Nanobody variants against a bacterial DUF6429 protein

A tryptophan on one strand of the target, a bacterial DUF6429 domain-containing protein, offered its broad ring to the CDR1 and CDR2 loops of the starting nanobody.

Target sequence: MSEPEIDTDRIDEAVLALMFLTLHREYDEDWSPWRAWKSFDWDALGRLHGQDLIHDPVNKAKSVVLTAEGRQRCEDAFYRLFGKGEG

Starting nanobody: EVQLVESGGGLVQPGRSLTLSCAASGFTFSTAFVGWYRQAPGKQRELVAAIFLLRTSYADSVKGRFTISRDNAKNSIYLQMNSLRPEDTALYYCAARLLGRLEYYWGQGTQVTVSS

In silico complex, binder last:
């Protein structure tokens, strides 16, 4: 048996999807960026940043800022992975 | 349907304490992202504290003074506000994002006034 190969793209999709659970804005205003709490694997956060789905996660804040694409894809990934849809 | 009702606001002197309560109904409370926002006159409504499952976060301006907590059996969240300052004067709103939804649900607010 060969060793299992790990699909990091699917890991990163799961991390992005879980960001939806804590998706919030600091101000209730359209200019306030969407944020998610960032208690996730640092390598996954780095890859998501490299894909321009989140802004730089390396700072002292408890949350990471999502880009416009990242915010939309976190919602899409959450529904795809965890929604009770008919397949 | 979804309802959030705040209570516990009032007029207090600086340095005193106050506890706000929010009673929730019409949704699965234990899996919602829930928090307190506040809005002072002429200002934007800003996040003060949030709780999701066992994790909490706070705005820098209230860290060490305010504590958010949740009682799932009573379907309620609380905001303990200690060492109150005049700049904490605001209308305080309970807010929730339900699992699988983008939109926030809001209460009508409870007024906190900190004044000598």
């Amino acid at each position: 048996m060969s060793e299992p190969e790990i699909d990091t793209d699917r890991i990163d999709e799961a991390v992005l999807a879980l960001m939806f659970l804590t998706l919030h804005r600091e101000y209730d205003e359209d200019w306030s960026p969407w944020r998610a709490w960032k208690s996730f694997d640092w390598d996954a956060l780095g890859r998501l940043h490299g894909q321009d789905l989140i802004h730089d996660p390396v700072n002292k804040a408890k949350s990471v800022v999502l880009t416009a694409e990242g915010r939309q894809r976190c919602e899409d990934a959450f529904y795809r992975l965890f929604g009770k849809g008919e397949g | 349907e979804v309802q959030l009702v705040e209570s516990g606001g009032g007029l207090v002197q600086p340095g005193r304490s106050l506890t706000l309560s929010c009673a929730a109904s019409g949704f699965t409370f234990s899996t919602a992202f829930v928090g307190w926002y506040r809005q002072a006159p002429g200002k934007q409504r800003e996040l003060v504290a949030a709780i999701f499952l066992l994790r909490t976060s706070y705005a820098d301006s209230v860290k060490g003074r305010f504590t958010i907590s949740r009682d799932n059996a009573k379907n309620s969240i609380y905001l303990q506000m200690n060492s109150l300052r005049p700049e904490d004067t605001a209308l305080y709103y309970c807010a929730a994002r339900l699992l699988g939804r983008l939109e926030y649900y809001w209460g009508q607010g409870t007024q906190v006034t900190v004044s000598s």

All structures and outcomes here came from computational prediction, and nothing was measured in a laboratory. Residues are numbered sequentially along each chain, without an antibody scheme.

At the start, binder F33, F52, R55 and S57 surrounded that tryptophan, target W37. In CDR3, R97 and L102 met target F20 and L23, while the binder's framework ran alongside the target loop from R25 to W31. Each variant was built on the best design so far, called the template.

Variant 1. Incorporating R97K in CDR3 was predicted to leave affinity about the same. The arginine had hydrogen-bonded to the backbone of target F20 and L23. Lysine kept the bond to F20 and lay against both residues, while binder Y104 picked up a bond to the L23 backbone, perhaps making up the difference. The swap was not kept.

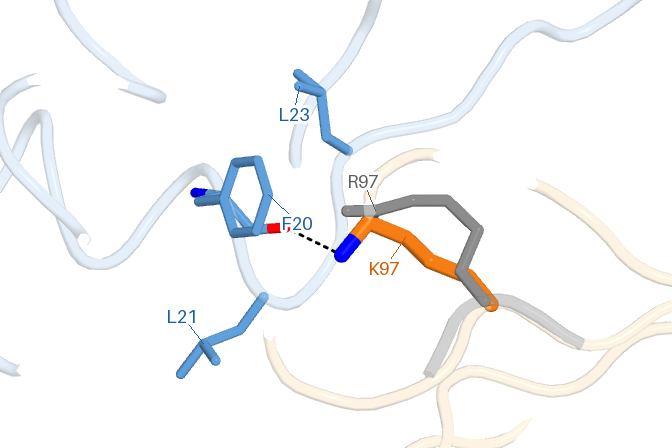
R97K beside target F20, L21 and L23, with the old side chain gray, the new one orange and target residues blue. In every panel, a dashed line is a polar contact in that particular model; the discussion ignores those that don't recur across predictions.

Variant 2. For binding the target, R97F and G100A in CDR3 presumably made the binder far inferior to the template. G100 had only grazed target F20 and F78, and the variant could not be placed reliably. A phenyl ring cannot donate the hydrogen bonds that R97 made to the target backbone, a plausible cause, although the two swaps were not separated.

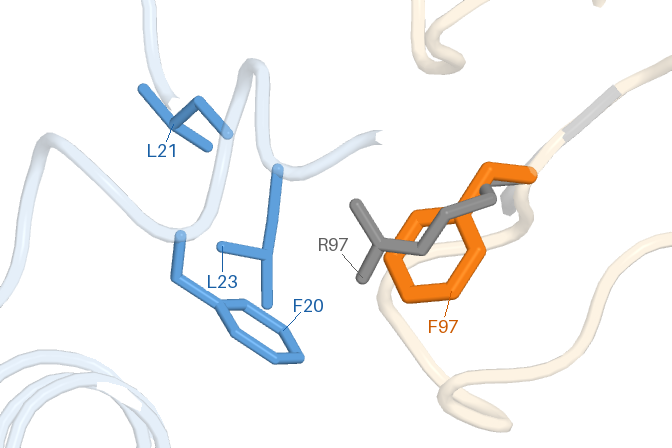
R97F, laid onto the template's pose, near target F20, L21 and L23.

Variant 3. With F52M and R55Q in CDR2, the modelled binder held the target less firmly. Methionine stayed against target T22 and W37 but exchanged L21 for H24. Glutamine lost the arginine's hydrogen bond to target S39 and only brushed W37. Either change could have loosened the fit around the tryptophan, and neither was kept.

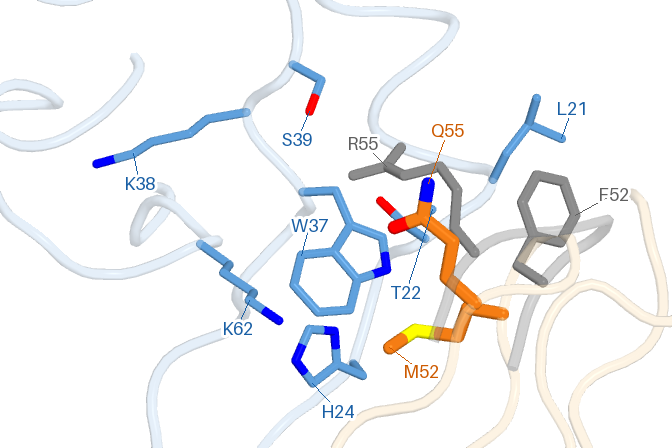
F52M and R55Q among target L21, T22, H24, W37 and S39.

Variant 4. Incorporating F33L in CDR1 was not expected to alter affinity appreciably. Phenylalanine had rested on target T22, H24 and W37, whereas the smaller leucine reached only T22. A hydrophobic side chain there was apparently enough, even without a ring. The template retained F33.

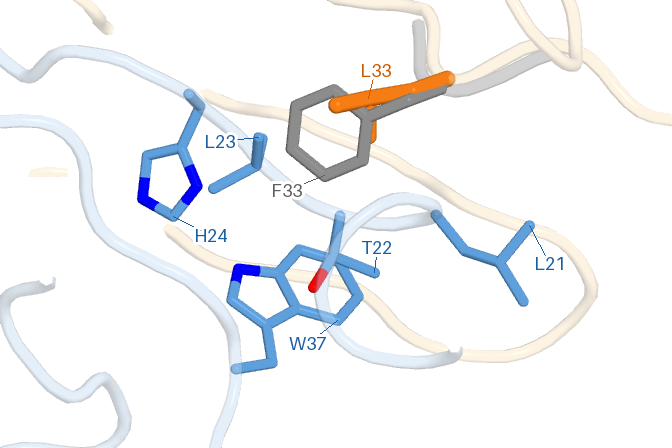
F33L next to target T22, H24 and W37.

Variant 5. In predicted binding, S57Y in CDR2 together with R97F left the binder far behind the template. Serine had sat against target W37 and K62, but no dependable arrangement emerged for the variant. Since variant 2 shared R97F, suspicion fell on the loss of backbone hydrogen bonds, though crowding by the tyrosine could not be excluded.

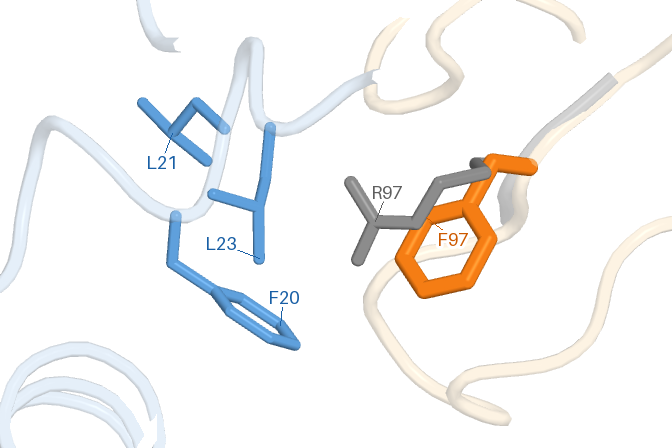
R97F superimposed on the template's pose, with target F20, L21 and L23.

Variant 6. With R55D, the binder was predicted to hold the target more firmly. Aspartate gave up the hydrogen bond to target S39, stayed against W37 and formed a salt bridge with K62. Replacing a positive charge near that lysine with a negative one probably accounted for the gain. This variant became the template.

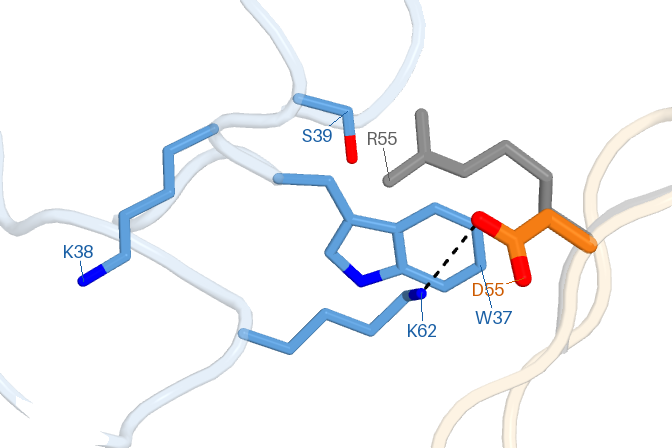
R55D beside target W37, S39 and K62.

Variant 7. Incorporating I51L and S57D in CDR2 raised the predicted affinity. Position 51 only skimmed target W37 before and after. Aspartate, like serine, lay against target W37 and K62, and binder Y104 gained contact with target H24. More negative charge near K62 may have helped, although no new salt bridge appeared. Both swaps were carried forward.

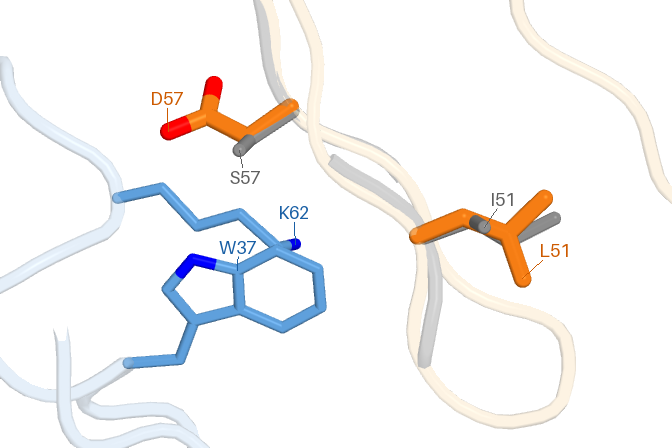
S57D and I51L with target W37 and K62.

Variant 8. In terms of binding, G100L and Y104T in CDR3 presumably put the binder on par with the template. Leucine preserved the glycine's backbone hydrogen bond to target Y79 and added contact with F78, while threonine lost the tyrosine's hold on target H24. A gain and a loss may have cancelled, or both may have mattered little. The template was unchanged.

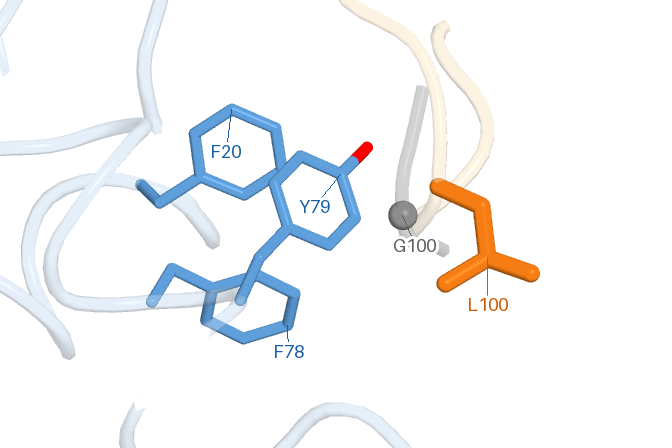
G100L near target F20, F78 and Y79.

Variant 9. With F52M and L102E, the binder held the target far less firmly in the prediction. Methionine maintained the contacts with target L21, T22 and W37. L102 had nestled against target F20, L23 and W34, whereas glutamate brought its charge close to target E75. Repulsion and lost hydrophobic packing seemed the likeliest causes, though F52M may have contributed.

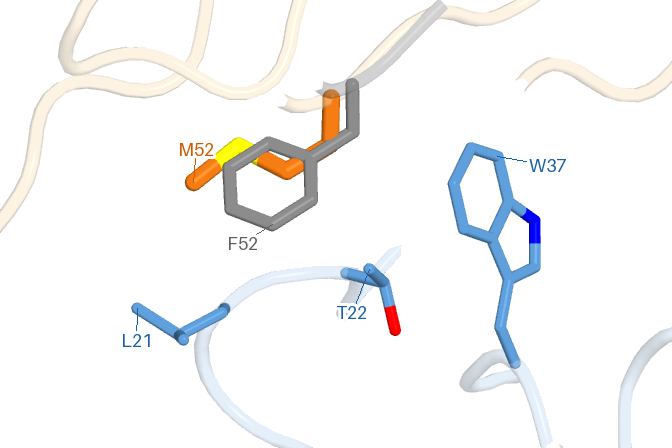
F52M against target L21, T22 and W37.

Variant 10. Incorporating V34S, D55E, R97K and Y104F was computed to boost affinity. Binder position 34 in CDR1 made no lasting target contact in either form. The longer E55 retained the W37 contact and the salt bridge, and now also leaned on target K62. K97 bonded to the target F20 backbone but merely rested against L23, and F104 met target H24 as tyrosine had. A closer fit to K62 was one possible explanation, but no single swap could be credited. All four entered the template.

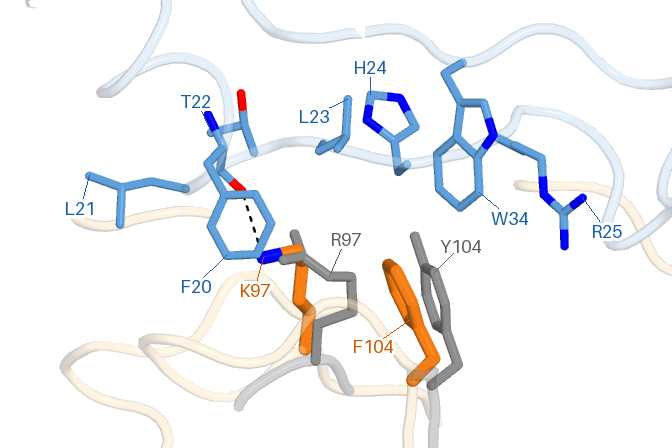
R97K and Y104F with target F20, L23, H24 and W34.

Variant 11. As a partner for the target, the binder carrying L51I was predicted to match the template. The restored isoleucine, like leucine, made only glancing contact with target W37. This suggested that S57D had supplied the gain in variant 7. L51 stayed.

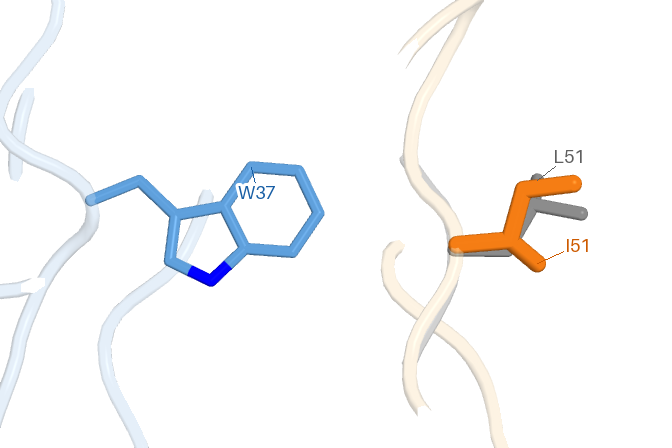
L51I near target W37.

Variant 12. With E55G, the binder's expected grip on the target was far weaker. Glutamate had touched target W37 and paired its charge with K62, and glycine has no side chain to do either. The variant's placement was too uncertain to read contacts from, so those losses, and possibly a floppier CDR2, remained inferences.

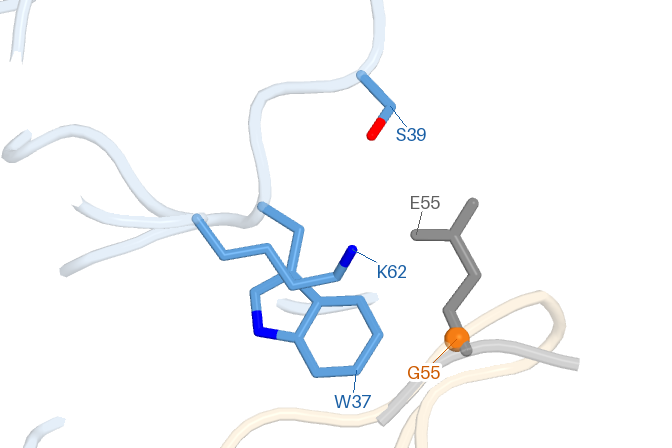
E55G, laid onto the template's pose, beside target W37, S39 and K62.

Variant 13. Incorporating F52G, K97R, L102Y and F104P sharply reduced the predicted affinity. Glycine lost target L21 and T22 and scarcely reached W37. Tyrosine kept target W34 but left F20 and L23 for R71, and proline lost target H24. Arginine regained the bond to the target L23 backbone and had been tolerated earlier, so the damage probably lay among the other three swaps.

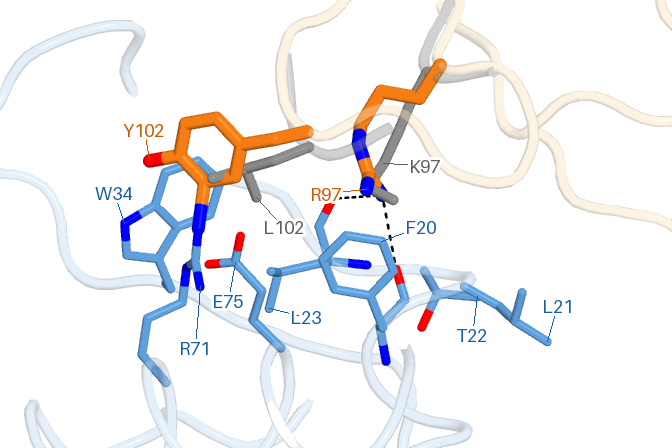
L102Y and K97R among target F20, L23, W34 and R71.

Variant 14. For target binding, E55D presumably left the binder level with the template. Aspartate reproduced the glutamate's contacts with target W37 and K62, including the salt bridge. Charge seemed to matter more than length, which also made D55E alone a doubtful explanation for variant 10. E55 was retained.

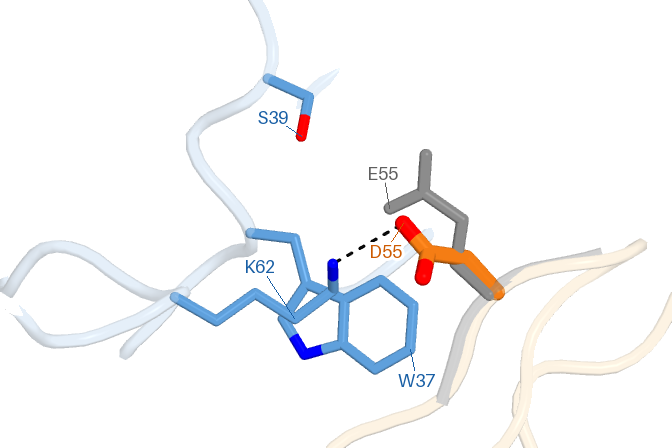
E55D with target W37, S39 and K62.

Variant 15. With L51F, the modelled binder held the target much less firmly. Leucine had hardly touched target W37, and the variant yielded no trustworthy complex, so the contacts did not explain the drop. The larger ring might have disturbed the nanobody's own packing beneath CDR2.

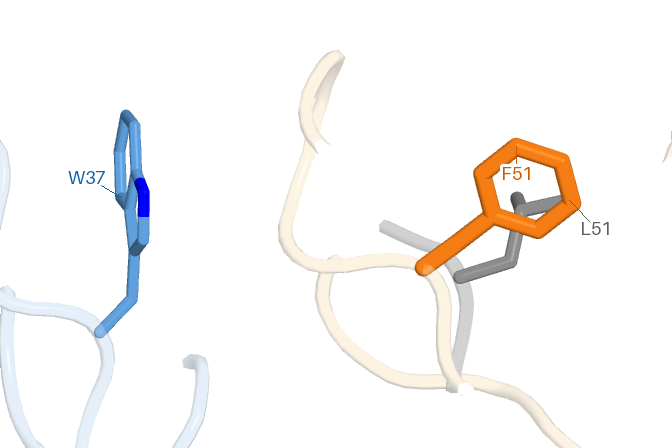
L51F superimposed on the template's pose, near target W37.

Variant 16. Incorporating D57T was predicted to reduce affinity. Threonine remained against target W37 but lost K62, and a new contact between binder L102 and target R71 evidently did not compensate. Together with variant 7, this suggested that an acid suited the lysine's surroundings better than a small neutral side chain. D57 stayed.

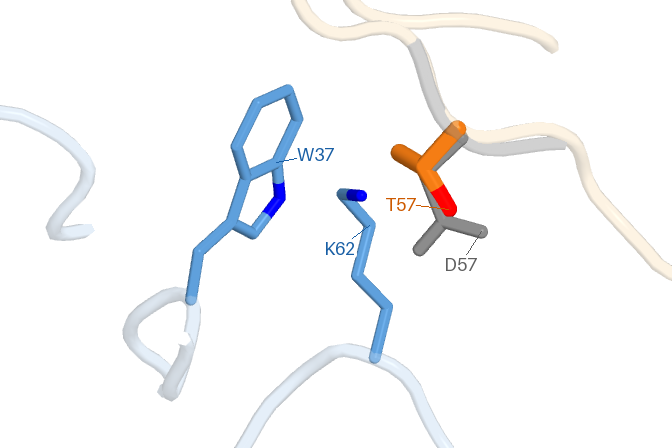
D57T beside target W37 and K62.

Variant 17. In computed binding, F33N made the binder far inferior to the template. Phenylalanine had covered target T22, H24 and W37, and with asparagine no binding arrangement could be assigned with confidence. Since the similarly sized leucine had been tolerated on an earlier template, polarity was a likelier problem than lost bulk.

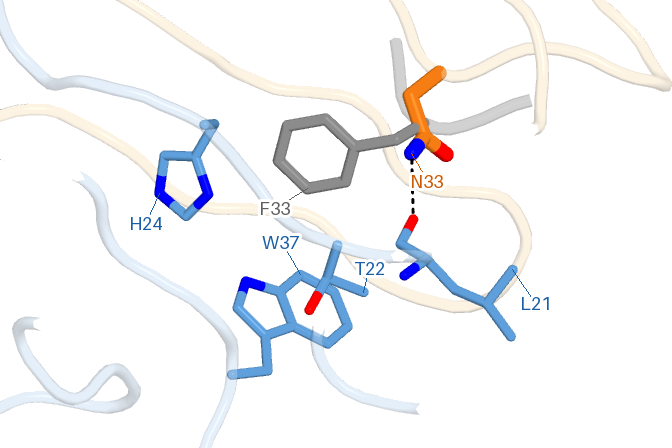
F33N, laid onto the template's pose, with target T22, H24 and W37.

Variant 18. With F52R and F104L, the binder was expected to hold the target far less firmly. Arginine kept target W37 but lost L21 and T22, and leucine fell away from target H24. Binder E55 gained a hydrogen bond to target S39, and binder L99 reached target F78. These additions apparently could not replace the aromatic packing, though each swap's share was unresolved.

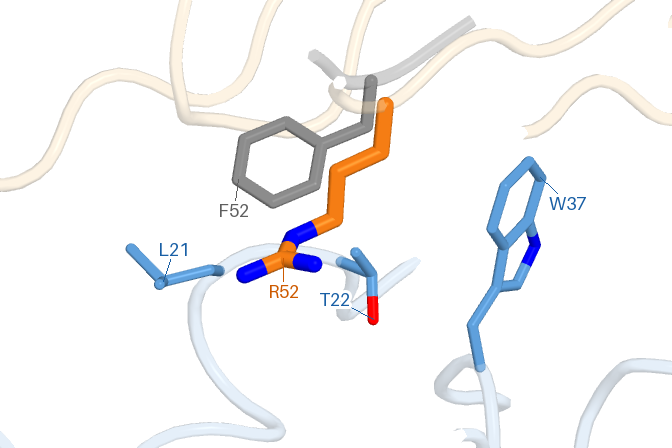
F52R next to target L21, T22 and W37.

The best design overall was variant 10, predicted to bind far better than the start and with a confidently modelled interface. It differed from the start by V34S, I51L, R55E, S57D, R97K and Y104F.

Final nanobody: EVQLVESGGGLVQPGRSLTLSCAASGFTFSTAFSGWYRQAPGKQRELVAALFLLETDYADSVKGRFTISRDNAKNSIYLQMNSLRPEDTALYYCAAKLLGRLEFYWGQGTQVTVSS

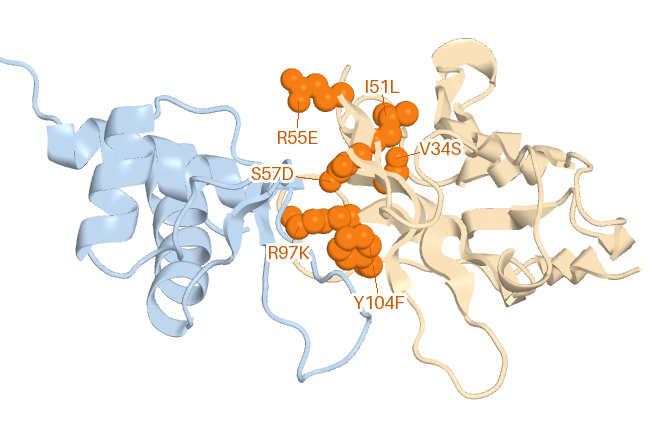
The whole final complex, with the target pale blue, the binder pale orange and side chains that differ from the start as orange spheres.

For this target, the predictions favored hydrophobic packing around T22 and W37, with negative charge beside K62. That meant phenylalanine or leucine at binder position 33, phenylalanine at 52, either acid at 55 and aspartate at 57. In CDR3, they favored lysine or arginine at 97 to bond with the target backbone, and leucine at 102 against target F20, L23 and W34. An aromatic ring at 104 maintained contact with target H24, although positions 52, 102 and 104 were only ever changed alongside others. The framework's backbone pairing, binder R45 with target D28 and binder L47 with target E26, persisted but was never tested.

The swaps to avoid, by these predictions, were polar asparagine at 33, bulky phenylalanine at 51 and removal of the acid at 55 or 57. Combined swaps also argued against replacing F52, putting phenylalanine at 97 or placing an acid at 102 near target E75.